Substitutions in a minibinder against an Enterococcus TNase-like domain-containing protein

The target, a TNase-like domain-containing protein from Enterococcus: MSFNINLIAAGLSNFCDEIGWDLVQYAANQKNKTQLHGVIIDEKGNRFEVLGTRAGKYYKLLGNKKFEQIDRKALLEARKEKKVW

The starting design, a minibinder of 93 residues: DLLLRKYRFIVRSEKEVERLASAIIEEFRKEGVRFSERDRREIESALRMMIRRGVRIRGDRFIRKLRLFFRNLGGNTARDVIDFVRAFAEAAQ

Folding the sequences together gives this model.
Amino acid sequence: MSFNINLIAAGLSNFCDEIGWDLVQYAANQKNKTQLHGVIIDEKGNRFEVLGTRAGKYYKLLGNKKFEQIDRKALLEARKEKKVW
Amino acid sequence: DLLLRKYRFIVRSEKEVERLASAIIEEFRKEGVRFSERDRREIESALRMMIRRGVRIRGDRFIRKLRLFFRNLGGNTARDVIDFVRAFAEAAQ
Repeated sequence: MSFNINLIAAGLSNFCDEIGWDLVQYAANQKNKTQLHGVIIDEKGNRFEVLGTRAGKYYKLLGNKKFEQIDRKALLEARKEKKVW
Repeated sequence: DLLLRKYRFIVRSEKEVERLASAIIEEFRKEGVRFSERDRREIESALRMMIRRGVRIRGDRFIRKLRLFFRNLGGNTARDVIDFVRAFAEAAQ
């Protein structure tokens, strides 16, 4: 399956819209072209980097080559349980 | 971006599709991109696909997203802009 960086970028952008994160930058010049880097500002104003893959999975970068998979369903479920304040 | 305030509209019908296509073309001409009539039709077609797939398109936000793609993912041509719009249509599934 060929890598489609544009589709991964669009998917990440849509995901951020759904959960209220602000996607402020892409970094397409990765050593491994199967991944897309994004820079995100979350709803509390915290800045972090994310990796998007062709599988539609997203990972928050924690530093020291560590990352944590973002649980998209859990984030969406948590937002549904909280009313707009 | 305050420069995009004039594009604060929701795309619901053919009128807004044409309006947004014009706005995209206008804004990317500022980036040095040239568009043909065929290019406009391709942009409109991709926007219609997004609407058919239930995507709620806000003009100002959508143009900001396309600018981010163009500047960060190496866009240079009208084809690149069209490919970016199509990527959003495909991601809507």

The site on the target had a helical part, including Asn6, Leu7, Ala9, Ala10, Ser13, Asn14 and Asp17, and a strand running from Leu23 to Ala28. The binder's helix 3 reached both parts, while its helix 4 lay against the helical part.

Nothing was measured in a laboratory: all structures and outcomes were computed. Each variant was made from, and compared with, the best design so far, called the template.

1. Phenylalanine 88 to tyrosine added a hydroxyl to a helix 4 ring that rested on target Ala10 and Ser13. The variant's predicted affinity stayed about level with the template's. Tyrosine kept that packing, reached target Asn14 and hydrogen bonded to Ser13. The new bond may only have repaid the cost of taking the hydroxyl out of water. Phenylalanine was retained.

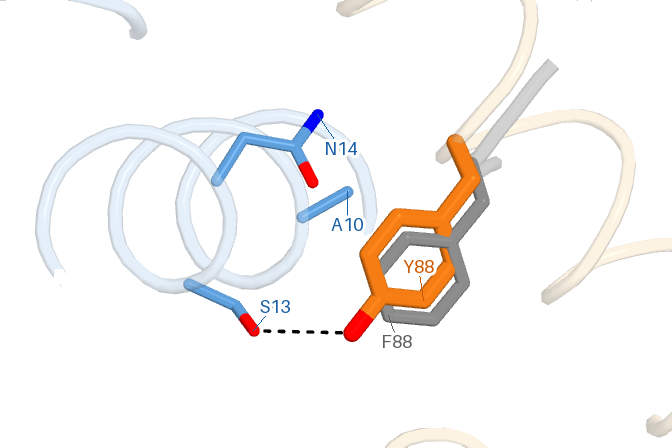
Phenylalanine 88 (gray) to tyrosine (orange), with target Ala10, Ser13 and Asn14 (blue). Only one of the repeated predictions is pictured each time, with dashes for its possible hydrogen bonds; the text counts only contacts that most of the models share.

2. Phenylalanine 84 to isoleucine replaced another helix 4 ring, this one lying against target Asn6. The substitution was expected to weaken the complex, and it was set aside. Isoleucine made no lasting target contact, and binder Leu73 lost its packing on target Tyr26. The shorter, branched side chain probably could not span the gap the ring had filled.

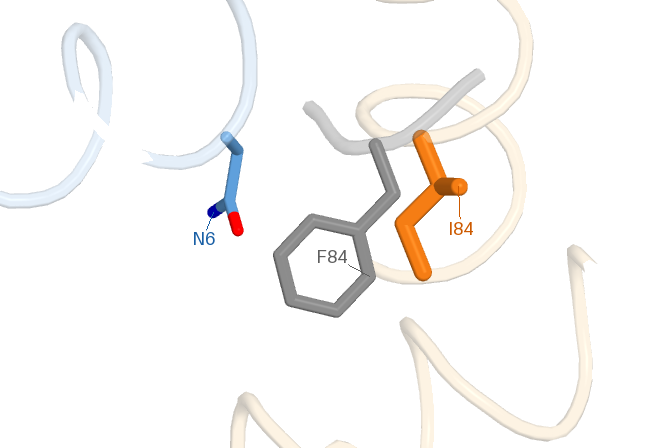
Phenylalanine 84 to isoleucine, with target Asn6.

3. Aspartate 83 to glutamine removed a negative charge from a helix 4 position that only grazed target Asn6. Carrying it, the binder was predicted to attach about as firmly as before. Glutamine also just brushed Asn6, suggesting that charge mattered little at this edge. The template stayed the same.

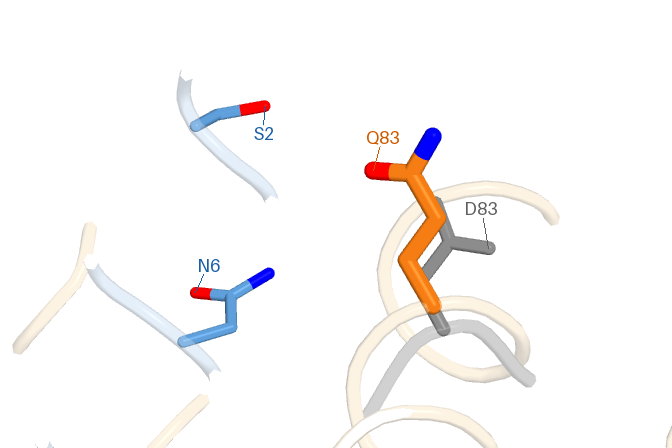
Aspartate 83 to glutamine, with target Ser2 and Asn6.

4. Phenylalanine 88 to aspartate put a short acid in place of the ring covering target Ala10 and Ser13. The modelled variant was less able to bind and was dropped. Aspartate hydrogen bonded to target Asn14 but gave up the ring's packing. Since tyrosine had been tolerated, the likely cause was the exchange of a broad aromatic surface for a charge beside the Ala10 methyl group.

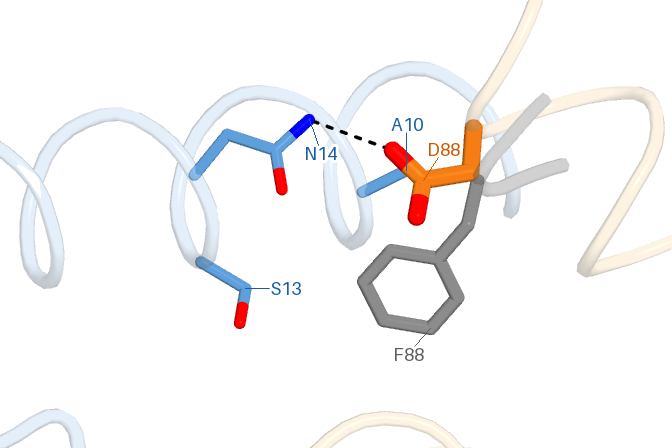
Phenylalanine 88 to aspartate, with target Ala10, Ser13 and Asn14.

5. Alanine 87 to tyrosine enlarged a helix 4 residue that sat against target Asn6. It was predicted to weaken binding greatly. Tyrosine touched target Asn4 and Asn6 and hydrogen bonded to Asn4, but binder Leu73, Phe84 and Phe88 lost their respective contacts with target Tyr26, Asn6 and Ser13. The ring probably acted as a wedge between the proteins. Alanine stayed.

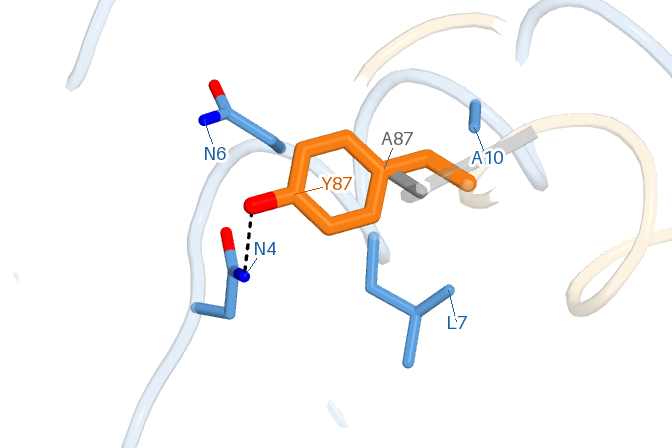
Alanine 87 to tyrosine, with target Asn4, Asn6, Leu7 and Ala10.

6. Leucine 68 to glutamine placed an amide in helix 3, where leucine lay on target Leu23, Val24 and Tyr26. Predicted affinity rose above the template's. Glutamine still packed against Tyr26 and now hydrogen bonded to the backbone of Leu23 and Val24, while binder Lys65 and Phe69 also gained contacts. An exposed strand can offer polar backbone groups even where its side chains are hydrophobic, and the amide probably satisfied these as leucine could not. This variant became the template.

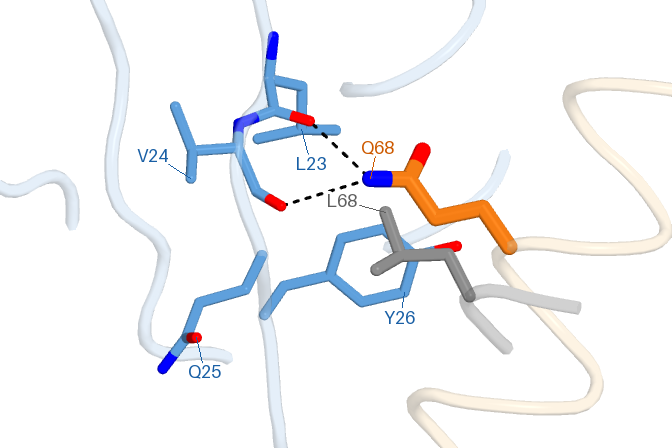
Leucine 68 to glutamine, with target Leu23, Val24, Gln25 and Tyr26.

7. Isoleucine 82 to valine trimmed a helix 4 residue that had no persistent contact with the target. The complex was expected to remain about as strong, and the substitution was not kept. Valine likewise stayed clear of the target. Binder Gln68 lost its bond to the target Val24 backbone, apparently at little cost.

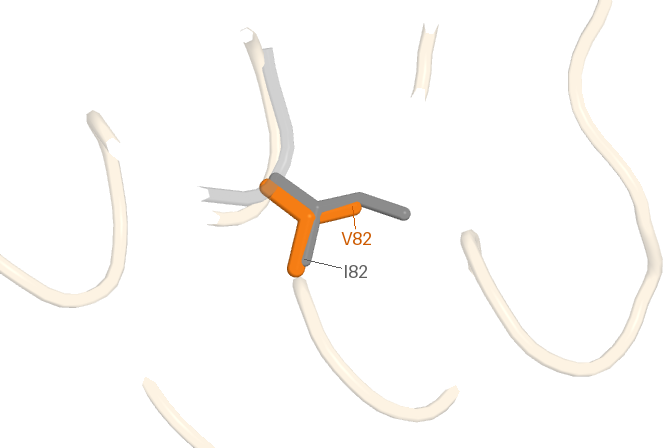
Isoleucine 82 to valine, with no target residue near enough to draw.

8. Phenylalanine 69 to tryptophan enlarged a helix 3 ring that touched target Asn6, Ala9, Ala10 and Tyr26. With it, the binder was predicted to hold on with roughly equal firmness. Tryptophan traded that packing for a hydrogen bond to Asn6, and its backbone still bonded to Tyr26. Binder Phe84 picked up the contacts with Ala9 and Ala10, which may have compensated. The template was unchanged.

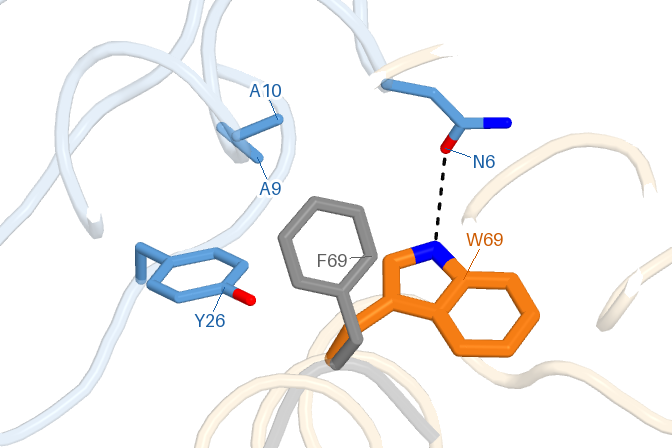
Phenylalanine 69 to tryptophan, with target Asn6, Ala9, Ala10 and Tyr26.

9. Alanine 87 to leucine put a larger aliphatic group where a methyl had met target Asn6. In the prediction, this left the binder far less able to bind, and it was discarded. Leucine touched target Asn6, Leu7 and Ala10, but binder Gln68 lost its bond to the target Leu23 backbone and its packing on Tyr26. As with tyrosine, bulk here seemed to disturb the fit of helix 3.

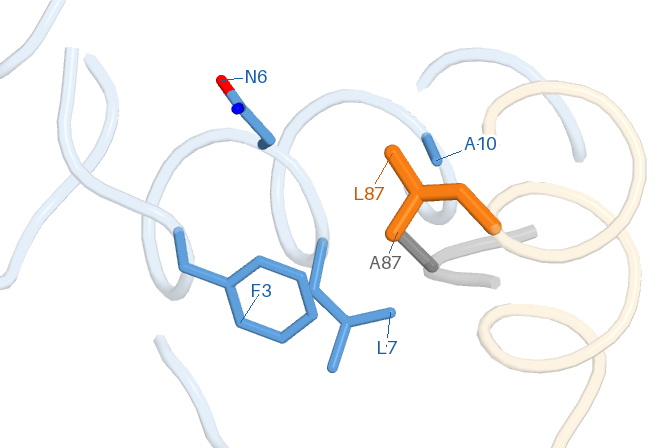
Alanine 87 to leucine, with target Phe3, Asn6, Leu7 and Ala10.

10. Lysine 65 to histidine changed a helix 3 residue that lay along target Ser13, hydrogen bonded to Asn14 and formed a salt bridge with Asp17. Binding was computed to weaken. Histidine still touched Ser13 and hydrogen bonded to Asp17, but the salt bridge and the Asn14 bond were gone. Being shorter and mostly neutral, it probably lacked both the reach and the charge of lysine, which was retained.

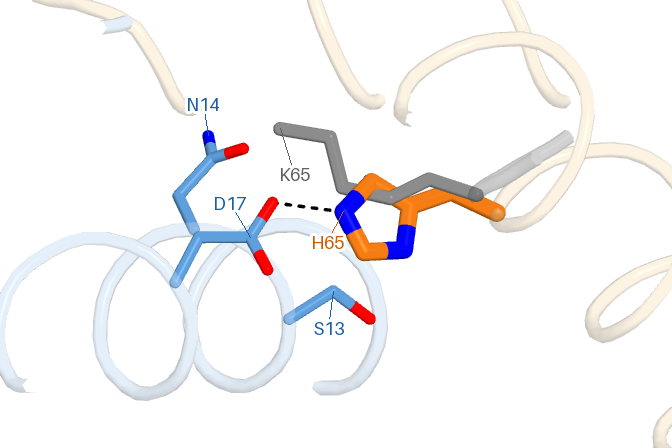
Lysine 65 to histidine, with target Ser13, Asn14 and Asp17.

11. Alanine 87 to phenylalanine replaced the methyl beside target Asn6 with a nonpolar ring. Predicted affinity sank far below the template's, and alanine remained. The binder could not be placed on the target with confidence, so no new contacts could be trusted. Crowding was a plausible cause, given the tyrosine and leucine variants.

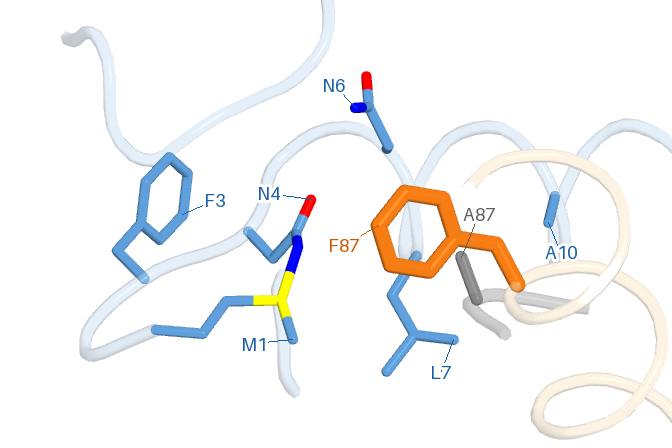
Alanine 87 to phenylalanine, with target Met1, Phe3, Asn4, Asn6, Leu7 and Ala10.

12. Phenylalanine 69 to glutamine exchanged the ring among target Asn6, Ala9, Ala10 and Tyr26 for a flexible amide. This substitution was expected to strengthen the complex. Glutamine hydrogen bonded to the Asn6 backbone, its own backbone kept the bond to Tyr26, and binder Asn72 regained a bond to the Tyr26 backbone seen in the starting design. As tryptophan had suggested, the ring's packing seemed dispensable, and a slimmer polar group may have let helix 3 settle better. The variant, carrying Gln68 and Gln69, became the template.

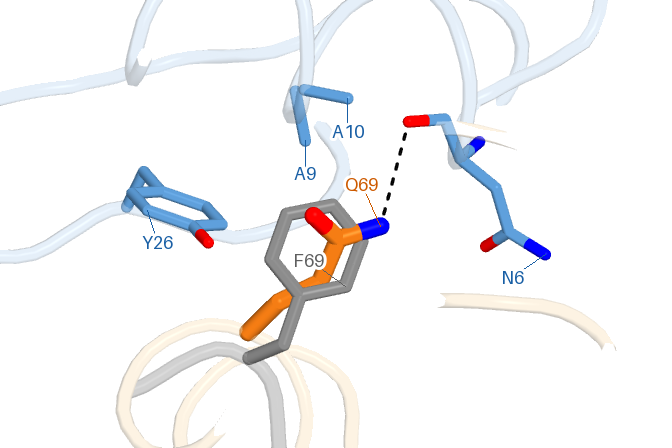
Phenylalanine 69 to glutamine, with target Asn6, Ala9, Ala10 and Tyr26.

13. Phenylalanine 84 to isoleucine again removed the ring against target Asn6, now with both glutamines present. The binder was predicted to attach about as firmly as the template, which was kept. Isoleucine scarcely reached Asn6, but binder Gln69 gained packing on target Ala9 and hydrogen bonds to Asn6 and the Ala10 backbone. These may have offset the penalty seen in variant 2, an example of how a substitution's effect can depend on its neighbours.

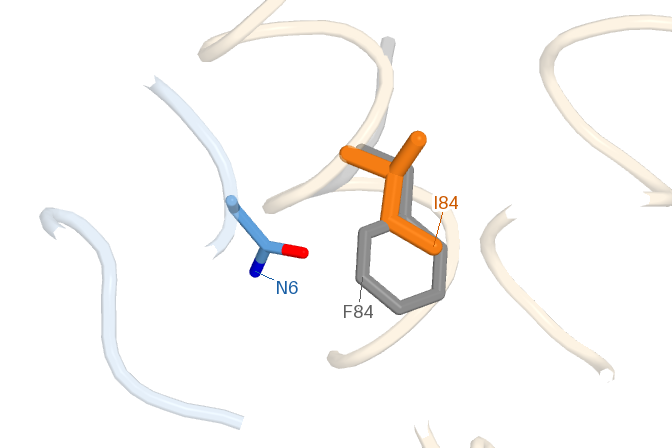
Phenylalanine 84 to isoleucine, with target Asn6.

14. Glutamate 90 to alanine cut back a helix 4 side chain that leaned on target Leu7. The modelled variant was about as able to bind as before and was not adopted. Alanine only skimmed target Phe3 and Leu7, so neither the glutamate's charge nor its packing appeared to contribute much.

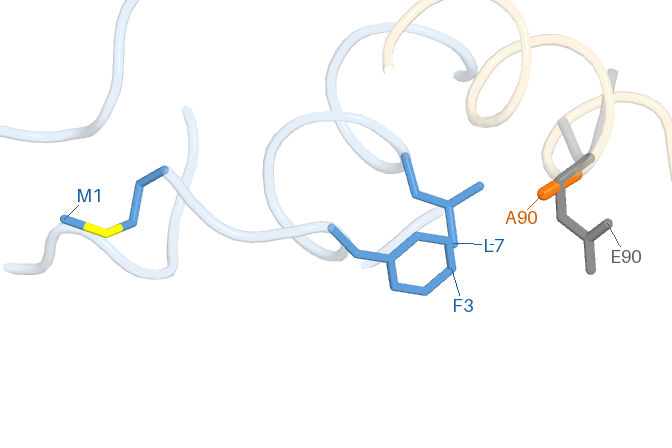
Glutamate 90 to alanine, with target Met1, Phe3 and Leu7.

15. Alanine 87 to phenylalanine was repeated in the template with both glutamines, where alanine still met target Asn6. It was predicted to weaken binding and was set aside. The ring lay against target Asn4, Asn6 and Leu7, while binder Asn72 lost its bond to the target Tyr26 backbone. The penalty was smaller than in variant 11, but bulk again seemed to cost contact elsewhere.

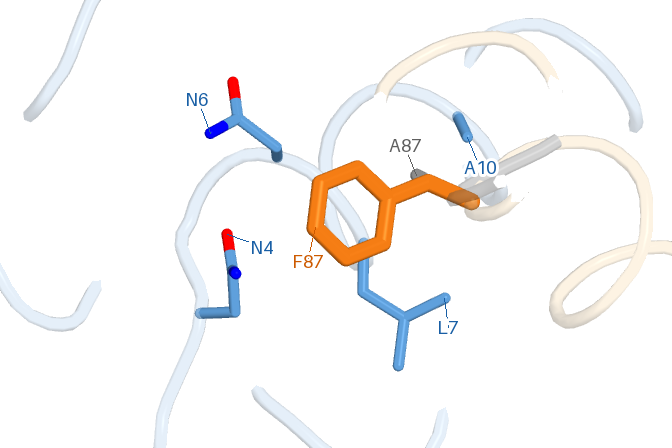
Alanine 87 to phenylalanine, with target Asn4, Asn6, Leu7 and Ala10.

16. Arginine 56 to tryptophan altered a binder loop position with no stable target contact. Predicted affinity stayed near the template's, and arginine was kept. Tryptophan found no steady partner either, so its large surface presumably had little to add.

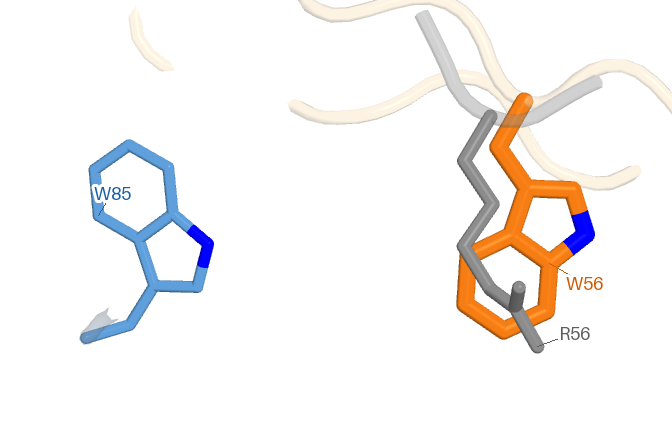
Arginine 56 to tryptophan, with target Trp85.

17. Arginine 56 to methionine put a flexible, uncharged chain at the same unengaged loop position. It was expected to leave the complex essentially unchanged, and the template stood. Methionine also made no lasting contact, suggesting that this position lay outside the working interface.

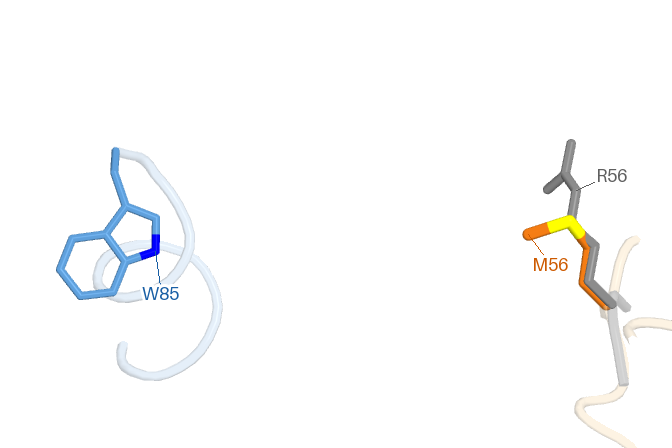
Arginine 56 to methionine, with target Trp85.

18. Asparagine 72 to serine shortened a helix 3 residue that touched target Tyr26 and hydrogen bonded to its backbone. Carrying serine, the binder was predicted to attach with similar firmness. The packing survived, but that bond was lost, as was the one from binder Gln68 to the target Val24 backbone. The contacts did not explain why these losses were tolerated. Asparagine stayed.

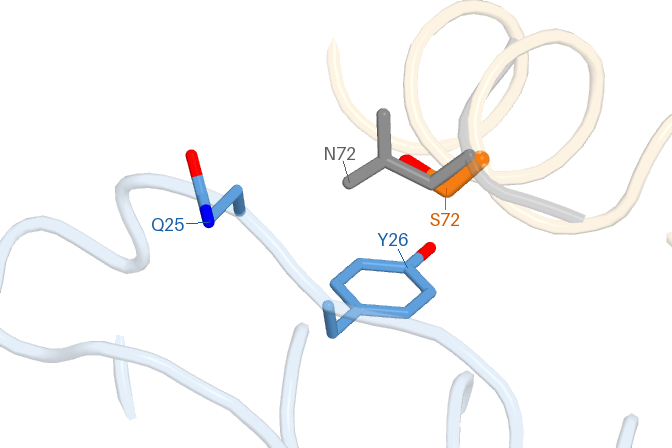
Asparagine 72 to serine, with target Gln25 and Tyr26.

19. Alanine 91 to threonine added a hydroxyl and a methyl to a helix 4 residue resting on target Ala10. In the prediction, the binder was left about equally able to bind, and the template was retained. Threonine instead touched target Leu7 and Gly11 and hydrogen bonded to Asn14, probably an even trade.

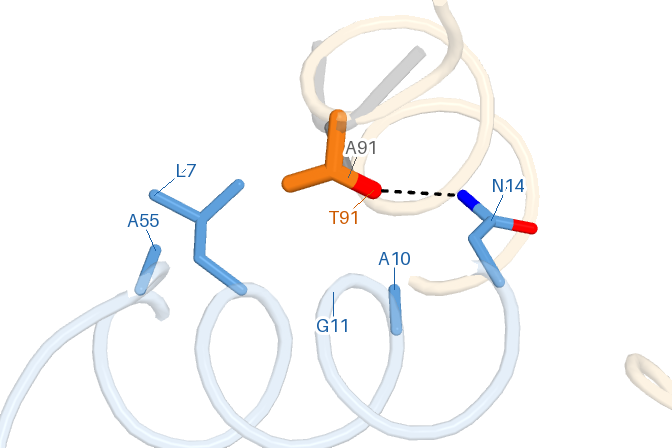
Alanine 91 to threonine, with target Leu7, Ala10, Gly11, Asn14 and Ala55.

The best design carried leucine 68 to glutamine and phenylalanine 69 to glutamine. It was predicted to bind far better than the starting design, and its interface was modelled with confidence.

Its sequence: DLLLRKYRFIVRSEKEVERLASAIIEEFRKEGVRFSERDRREIESALRMMIRRGVRIRGDRFIRKLRQQFRNLGGNTARDVIDFVRAFAEAAQ

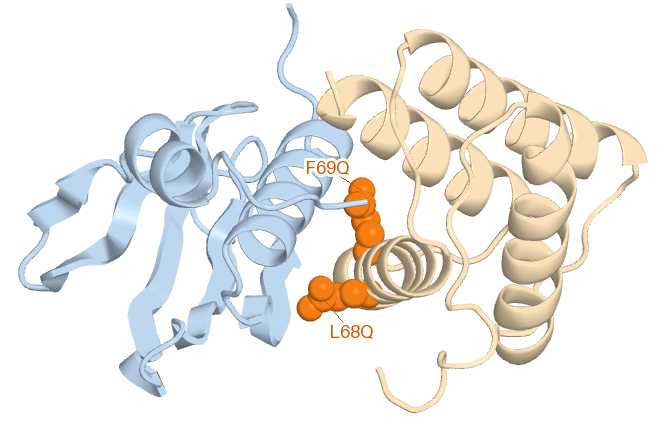
The whole final complex, with the target pale blue, the binder pale orange, and binder Gln68 and Gln69 as orange spheres.

On the binder's helix 3, the predictions favored glutamines at 68 and 69, whose amides reached the target backbone at Leu23 and Val24 and at Asn6, respectively. They also favored the long, positive lysine at 65 over histidine, facing target Asp17. Binder Arg61 and Arg64 paired with the same aspartate, and Leu73 covered target Tyr26 and Ala27, although these positions were never varied.

On helix 4, the predictions favored a small alanine at 87 and an aromatic ring at 88, over target Ala10 and Ser13. Phenylalanine was the safer choice at 84, since isoleucine was tolerated only in the template with both glutamines. Binder positions 56, 72, 82, 83, 90 and 91 accepted the substitutions tried without a predicted gain. The choices to avoid were a short acid at 88, loss of the salt bridge at 65 and, above all, a bulky side chain at 87.